Editing a minibinder against sirohydrochlorin cobaltochelatase

The target is sirohydrochlorin cobaltochelatase from a BD1-7 clade bacterium, or possibly one domain of it. The site is a mostly helical surface with a loop beside it, combining aromatic and aliphatic side chains with some charged ones.

The target sequence is: MASESASDTSSVNTHVILLAHGSRDANWLDAFSDGLKQMQPLLASPASVAFMELASPSLQDVVTEQVNNNVERFYVIPMFFAAGKHLLEDIPAMIRDLEALHSGISIQLGDPIGKDLDFWTFLAHQIDNQWLPSMEAAAKKPDSAAA

The starting binder, 64 residues in three helices, is: SEEEEQMIKFLKLLKEFIKKYIAAKDEKERYEITDEFIKTVKKTLKPKFSPDELFLRLFKYFFN

Predicted starting complex, target first:
């Protein structure tokens, strides 16, 4: 009880969770998770990737792990372009269940990343300057009749 | 390849969507633009993949 760090409950320690639907494509899962690891040193808040299904870790796995690390606040960003009704209903229900399971935590649900104007601004630049030119150039290299 | 051509079509539709979305005046207009975009993607690219799955597959290119 003499530890001064144990009394530091007023500090904000928010853990960001990038919540994706999941995929059976292991290469995509690895690339997505590795991207977050590379991005983490640039982020002001600690972050994890979680999946609703088809992959680990689940949202519950991440929350449970971080509660064991004394995290009390979570911010969930759905990595969805457009929210489907089932996903919007399912995620709030999962959050309620997790808050009931872990007394004293708060899980805030953010807007899907598809509502973030800064995200779209960056993505438009990426599409215009890299992805679309590269993909169209590759499609036209055997140029004879490439549609 | 067919998959490359589908992704090119998706990126072109996504680019036009982004322009409209950023220029929209309020959340009501953004909702309408998003709904129209979802319908267009389903109609143009067929129901093999939902717009959300296509969006997630885009992240493969984002992170290399």
């Amino acid at each position: 009880m003499a530890s001064e760090s144990a009394s530091d409950t007023s500090s904000v320690n928010t853990h960001v969770i990038l919540l994706a639907h999941g995929s059976r494509d292991a290469n995509w899962l690895d690339a997505f998770s590795d991207g977050l690891k590379q991005m983490q040193p640039l982020l002001a808040s600690p972050a994890s990737v979680a999946f609703m299904e088809l992959a680990s870790p689940s949202l519950q796995d991440v929350v449970t792990e971080q509660v064991n690390n004394n995290v009390e606040r979570f911010y969930v960003i759905p990595m969805f372009f457009a929210a489907g009704k089932h996903l919007l209903e399912d995620i709030p229900a999962m959050i309620r269940d997790l808050e009931a399971l872990h007394s004293g935590i708060s899980i805030q649900l953010g807007d899907p990343i598809g509502k973030d104007l800064d995200f779209w601004t960056f993505l438009a630049h990426q599409i215009d300057n890299q992805w679309l030119p590269s993909m169209e150039a590759a499609a036209k290299k055997p140029d004879s009749a490439a549609a | 390849s067919e998959e490359e051509e589908q992704m090119i079509k998706f990126l072109k539709l996504l680019k036009e969507f982004i322009k409209k979305y950023i220029a929209a005046k309020d959340e009501k207009e953004r909702y309408e633009i998003t709904d129209e975009f979802i319908k267009t993607v389903k109609k143009t690219l067929k129901p093999k993949f939902s717009p959300d799955e296509l969006f997630l597959r885009l992240f493969k290119y984002f992170f290399n």

All structures and outcomes here are predicted, and none comes from measurement.

At the start, binder helix 1 lies along the target helix that carries W120, I127, W131 and M135. Helix 2 reaches target F81 in the loop, and helix 3 spans target W28, F32, F81 and W131. Edits are always to the binder, and each step is compared with the baseline, the best design up to that point.

The first step combines E4->I and L56->M. E4, in helix 1, has no lasting contact with the target, while L56, in helix 3, rests against target W28 and M79. The predicted outcome is a gain in binding, and both edits enter the baseline. I4 now meets target M135, and M56 keeps the leucine's partners while adding target F32. Isoleucine offers a nonpolar surface and methionine a longer, more flexible reach, so either could account for the gain.

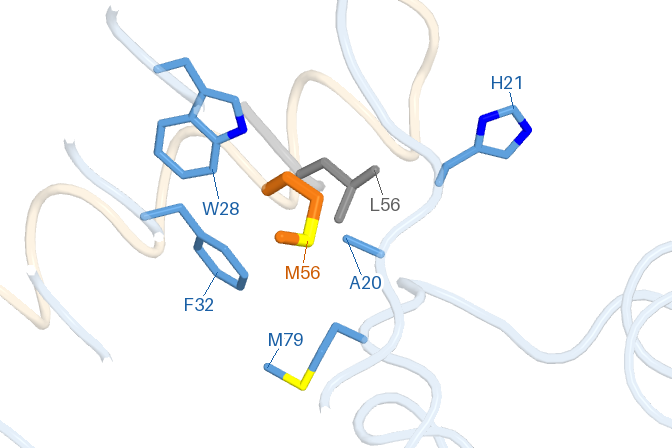
L56->M beside target W28, F32 and M79, with the old side chain gray, the new one orange and target residues blue. Throughout, dashed lines are the polar contacts of just the one model drawn; some don't hold up in repeat predictions, and the text doesn't count them.

Next come L14->F, E27->R and D52->N. L14, in helix 1, sits among target F81, W120 and I127. E27, in helix 2, grazes target K115, and D52, in helix 3, hydrogen bonds to the backbone of target F81. Predicted binding suffers badly, and the baseline stands. The binder can no longer be placed reliably, so there are no new contacts to read. A ring may crowd position 14, or the neutral amide may suit the loop less well, but these effects cannot be separated.

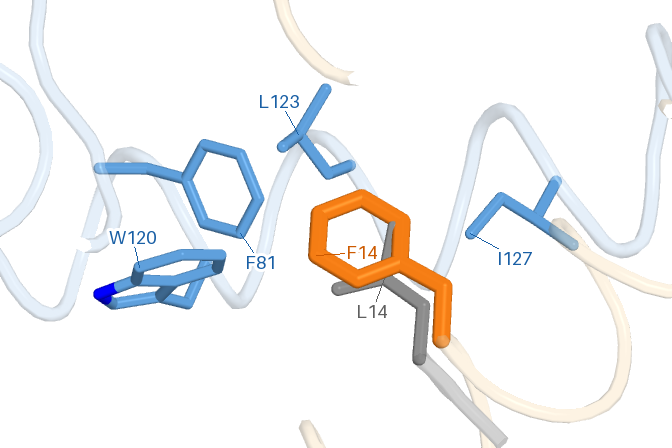
L14->F with target F81, W120, L123 and I127.

Step three pairs E27->Y, again at that glancing contact with target K115, with F59->W in helix 3, where the phenylalanine lies against target F32 and M79. The variant shows reduced binding in the model and is set aside. Y27 only brushes target L88, while W59 leaves its old partners for target G35. Binder L14 also loses target W120, and binder F37 loses target F81. The larger indole may fit poorly where the phenyl ring sat, shifting the helices around it.

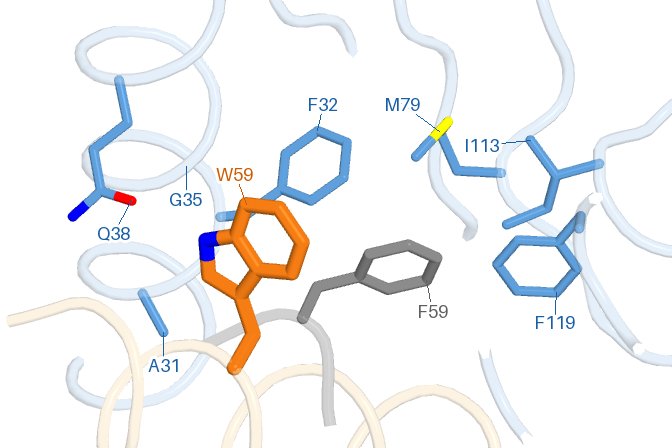
F59->W among target residues including F32, G35 and M79.

Step four makes I18->W and Y21->F in helix 1. I18 nestles against target W120, L123 and A124. Y21 touches target L117 and W120 and hydrogen bonds to the backbone of target G114. The outcome is a large predicted loss of binding, and neither edit is kept. No dependable model of the complex emerges. Tryptophan is plausibly too bulky for position 18, and phenylalanine lacks the hydroxyl for that hydrogen bond, so both edits are suspect.

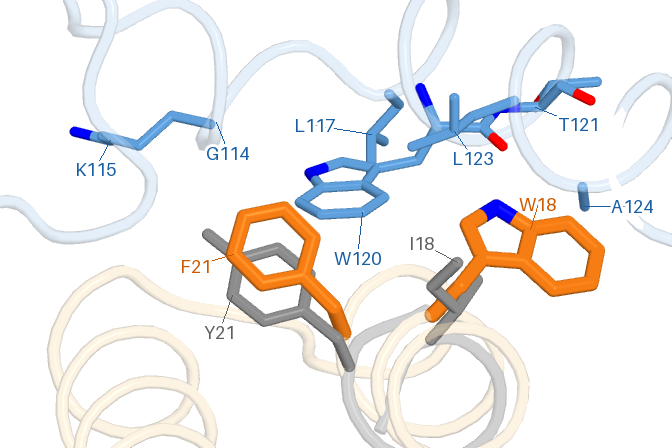
I18->W and Y21->F with target G114, L117, W120, L123 and A124.

Step five brings R30->Y, F59->Q and F62->Y. R30, in helix 2, leans on target L117, and F59 on target F32 and M79. F62, near the end of helix 3, sits among target F119, F122, L123 and W131. Computed binding suffers heavily, leaving the baseline as it is. Y30 moves to target G114 and K115, Q59 makes no persistent contact, and Y62 lies by target Q130 and W131. Binder K12 also loses its salt bridge to target E136. The likely trouble is that polar groups replace phenyl rings in nonpolar surroundings, though no single edit can be blamed.

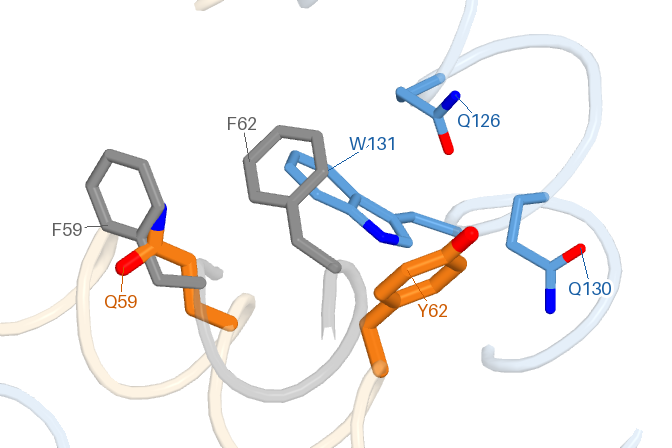
F62->Y and F59->Q with target Q126, Q130 and W131, the old binder laid onto the new pose.

In step six the edits are K15->R and Y31->E. K15, in helix 1, forms a salt bridge with target D128, and Y31, in helix 2, has no regular partner on the target. This variant shows improved predicted binding and becomes the baseline. R15 keeps the bridge and also lies against target A124 and I127, while E31 stays out of contact. Arginine's longer side chain probably lets it pair with the acid and cover more of the helix, although an indirect contribution from E31 remains possible.

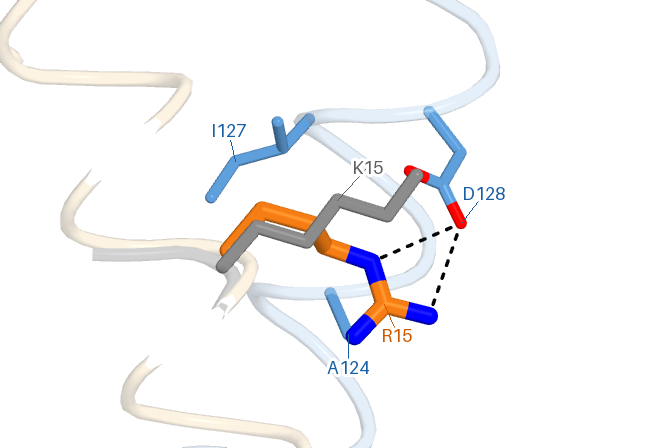
K15->R with target A124, I127 and D128.

Step seven is K12->R alone, one turn away, where the lysine touches target L132 and forms a salt bridge with target E136. The outcome is no real change in predicted binding, so K12 stays. Arginine makes the same contacts as lysine. Here it finds no additional partner, which may be why either positive side chain serves.

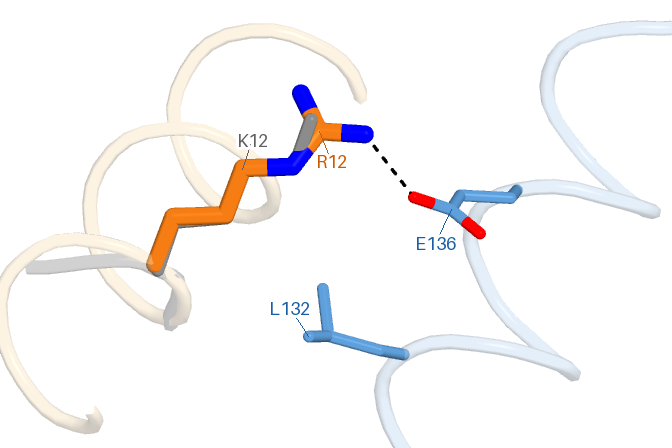
K12->R with target L132 and E136.

Step eight combines L14->P, I22->L and R57->Q. L14 contacts target F81, W120 and I127, and I22, farther along helix 1, also touches target W120. R57, in helix 3, makes a salt bridge to target D25. Modelled binding suffers severely, and the edits are dropped. The binder's placement is too uncertain to interpret. Proline is the natural suspect, since it interrupts backbone hydrogen bonding in the middle of a helix, but glutamine also removes the charge needed for the bridge.

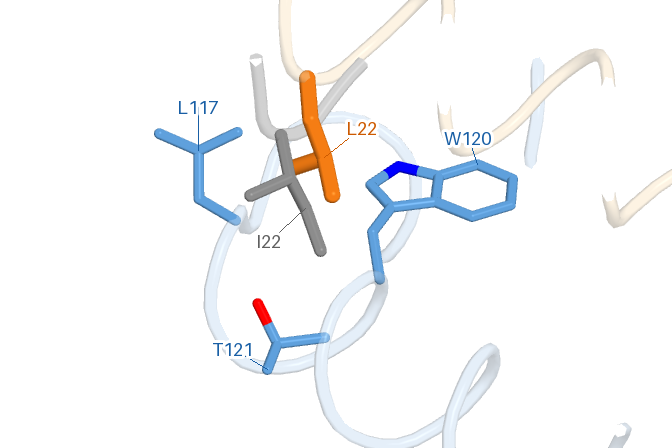
I22->L with target L117, W120 and T121.

Step nine makes F10->L and L14->V in helix 1. F10 has no consistent target contact, and L14 again starts among target F81, W120 and I127. The variant shows essentially unchanged binding in the prediction and is not adopted. L10 remains out of contact, and V14 reaches only target I127. Binder F17 and T34 now touch target F81, so neighbours may compensate for the shorter side chain.

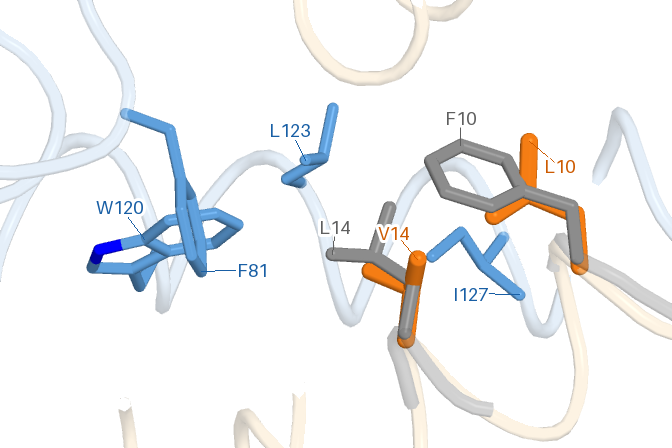
L14->V and F10->L with target F81, W120, L123 and I127.

Step ten repeats K12->R, at the contact with target L132 and E136, alongside E53->L and Y61->F in helix 3. E53 hydrogen bonds to target S23 and lies against target W28, and Y61 rests on target M135. The computed outcome is no appreciable change in binding, and the baseline holds. R12 and F61 keep their partners, suggesting that the tyrosine hydroxyl matters little. L53 merely skims target W28, and the bridge from binder R57 to target D25 disappears, with no evident net cost.

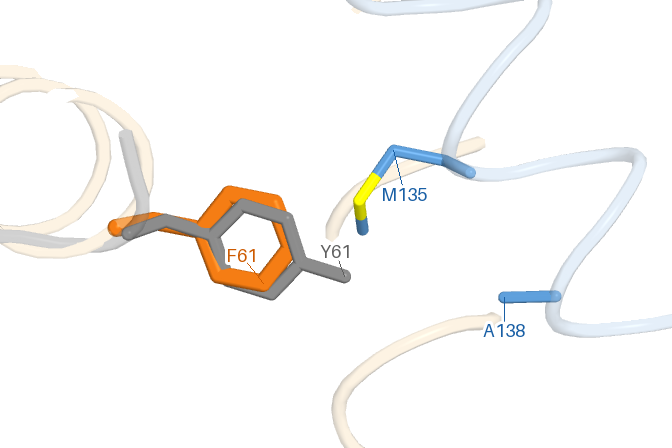
Y61->F with target M135 and A138.

Step eleven pairs D52->E with F55->L, both in helix 3. D52 bonds to the backbone of target F81, and F55 sits among target F81, F119, W120 and L123. Predicted binding is about the same, and the pair is not carried forward. E52 preserves the hydrogen bond and also presses against target F81, while L55 touches target F81, L123 and W131. Keeping an acid at the loop and a hydrophobic residue beside it seems enough to hold things level.

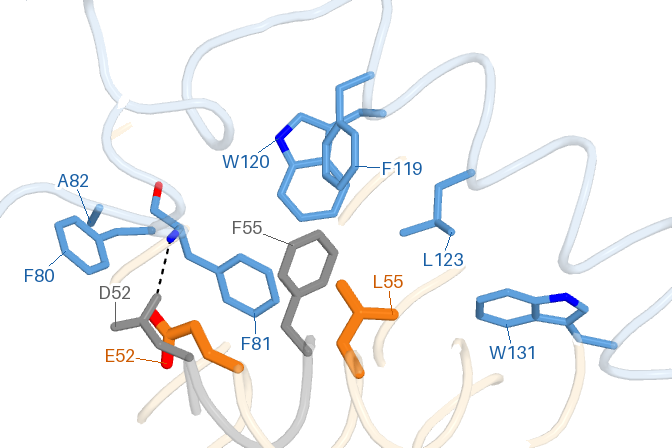
F55->L and D52->E with target F81, F119, W120, L123 and W131.

Step twelve makes F10->S and F17->H in helix 1. F10 lies outside the interface, whereas F17 touches target W120. The variant shows little change in modelled binding, so the baseline remains. Neither new side chain holds a contact with the target, but binder T34 and P51 pick up target A82. The ring contact at position 17 appears dispensable, or at least replaceable by contacts elsewhere.

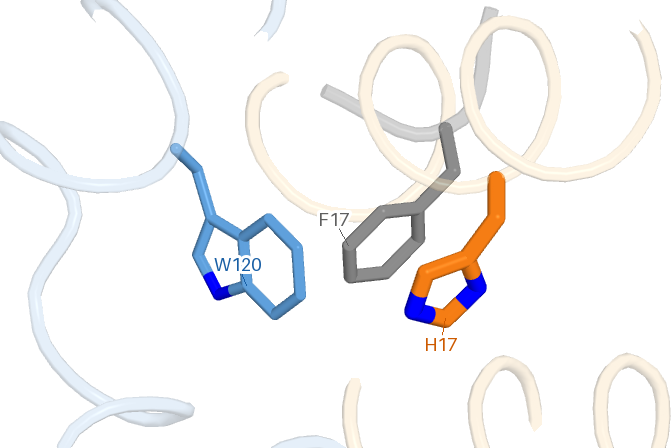
F17->H with target W120.

Step thirteen brings F37->M and E53->S. F37, in helix 2, lies against target F81, and E53 engages target S23 and W28. The outcome is a predicted loss of binding, and both edits are discarded. M37 has no stable partner, S53 scarcely reaches target W28, and binder R15 loses target I127. Since step ten gives up much the same contacts at position 53 without net harm, the missing ring at 37 is the likelier cause, though serine could also weaken helix 3.

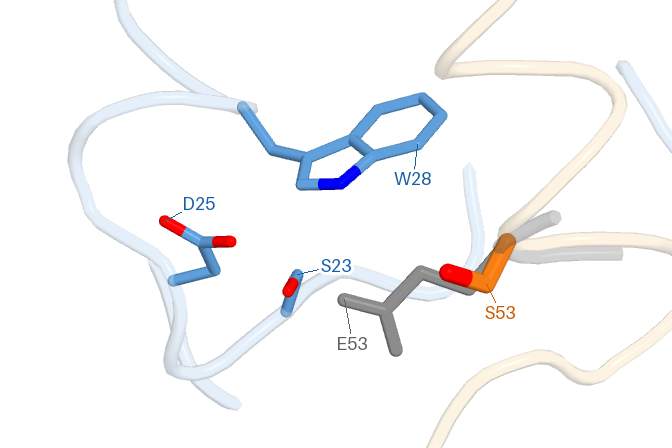
E53->S with target S23, D25 and W28.

Step fourteen combines I22->L, F49->K and L58->V. I22 touches target W120, F49 sits in the loop before helix 3 without a settled contact, and L58, in that helix, meets target W131. Predicted binding improves, and all three edits join the baseline. L22 reaches target L117 as well as W120, and V58 retains target W131. K49 lands near target R24, a pairing of like charges that does not explain a gain. Binder E53 and R57 lose their polar links to target S23 and D25, while binder F37, I38 and D52 engage target A82. The benefit may come from this settling toward the target loop or from the wider reach of L22.

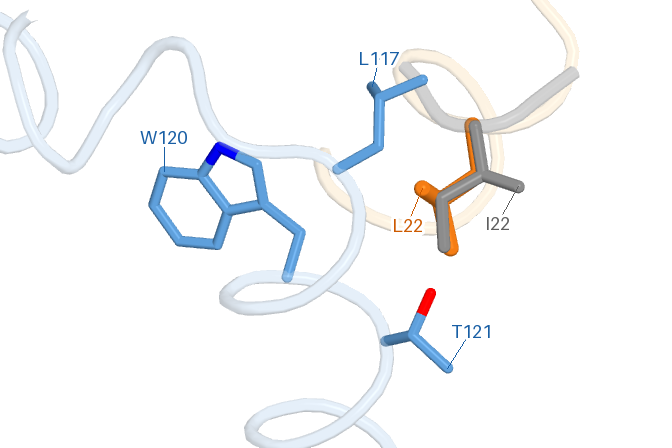
I22->L beside target L117, W120 and T121.

Step fifteen is F55->L by itself, with the phenylalanine now contacting target F81 and W120. The variant shows improved binding in the model, and the edit is kept. L55 lies against target F81 and L123, and binder D52 draws up against target A82 and A83, adding a hydrogen bond to the latter's backbone. The smaller side chain may let helix 3 sit closer to the loop. The same edit brings no gain in step eleven, so its value apparently depends on having aspartate at 52, on the edits adopted since, or on both.

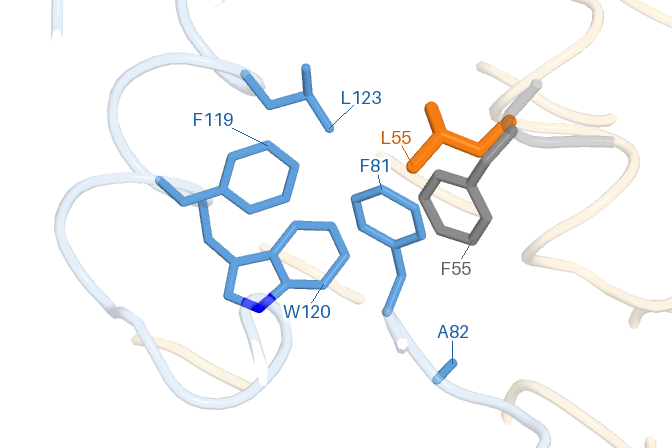
F55->L with target F81, A82, F119, W120 and L123.

Step sixteen pairs F17->Q with F62->G. F17 touches target W120, and F62 now rests against target W131, S134 and M135. The outcome is a large loss of predicted binding, and the baseline stands. Q17 loses contact, G62 hardly reaches target W131 and M135, and binder D52 lets go of target A82. Because losing the contact at 17 is tolerated in step twelve, the glycine is the more probable cause: it removes a broad nonpolar surface and tends to loosen a helix.

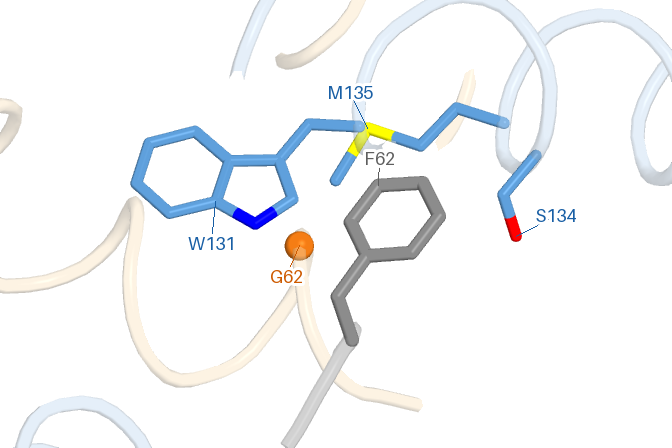
F62->G with target W131, S134 and M135.

The best design overall is the one from step fifteen, which is predicted to bind far better than the start and has a confidently modelled interface. It carries E4->I, K15->R, I22->L, Y31->E, F49->K, F55->L, L56->M and L58->V.

Its sequence is: SEEIEQMIKFLKLLREFIKKYLAAKDEKEREEITDEFIKTVKKTLKPKKSPDELLMRVFKYFFN

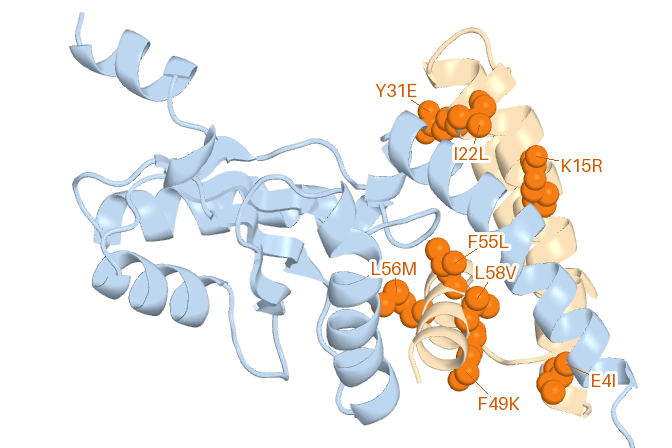
The whole final complex, with the target pale blue, the binder pale orange and the side chains that differ from the start as orange spheres.

For this target, the predictions favor a long hydrophobic face on binder helix 1. I4, M7, I8 and L11 cover the region around target M135, and L14, I18, Y21 and L22 surround target W120, with the tyrosine also bonding to the backbone of target G114. Positive side chains flank that face: lysine or arginine at 12 for target E136, and preferably arginine at 15 for target D128. At the target loop, they favor binder F37, an aspartate at 52 to bond with the backbone of target F81 to A83, and, in that setting, leucine at 55. Farther along helix 3, they favor M56 against target W28 and F32, and phenyl rings at 59 and 62 beside target W131.

Binder positions 10, 17 and 61 look more forgiving, and 14 tolerates valine. The things to avoid are inferred from combined edits and so are less certain. The predictions disfavor proline in helix 1, larger rings at 14, 18 or 59, polar replacements at 59 or 62, and removal of the ring at 37 or 62.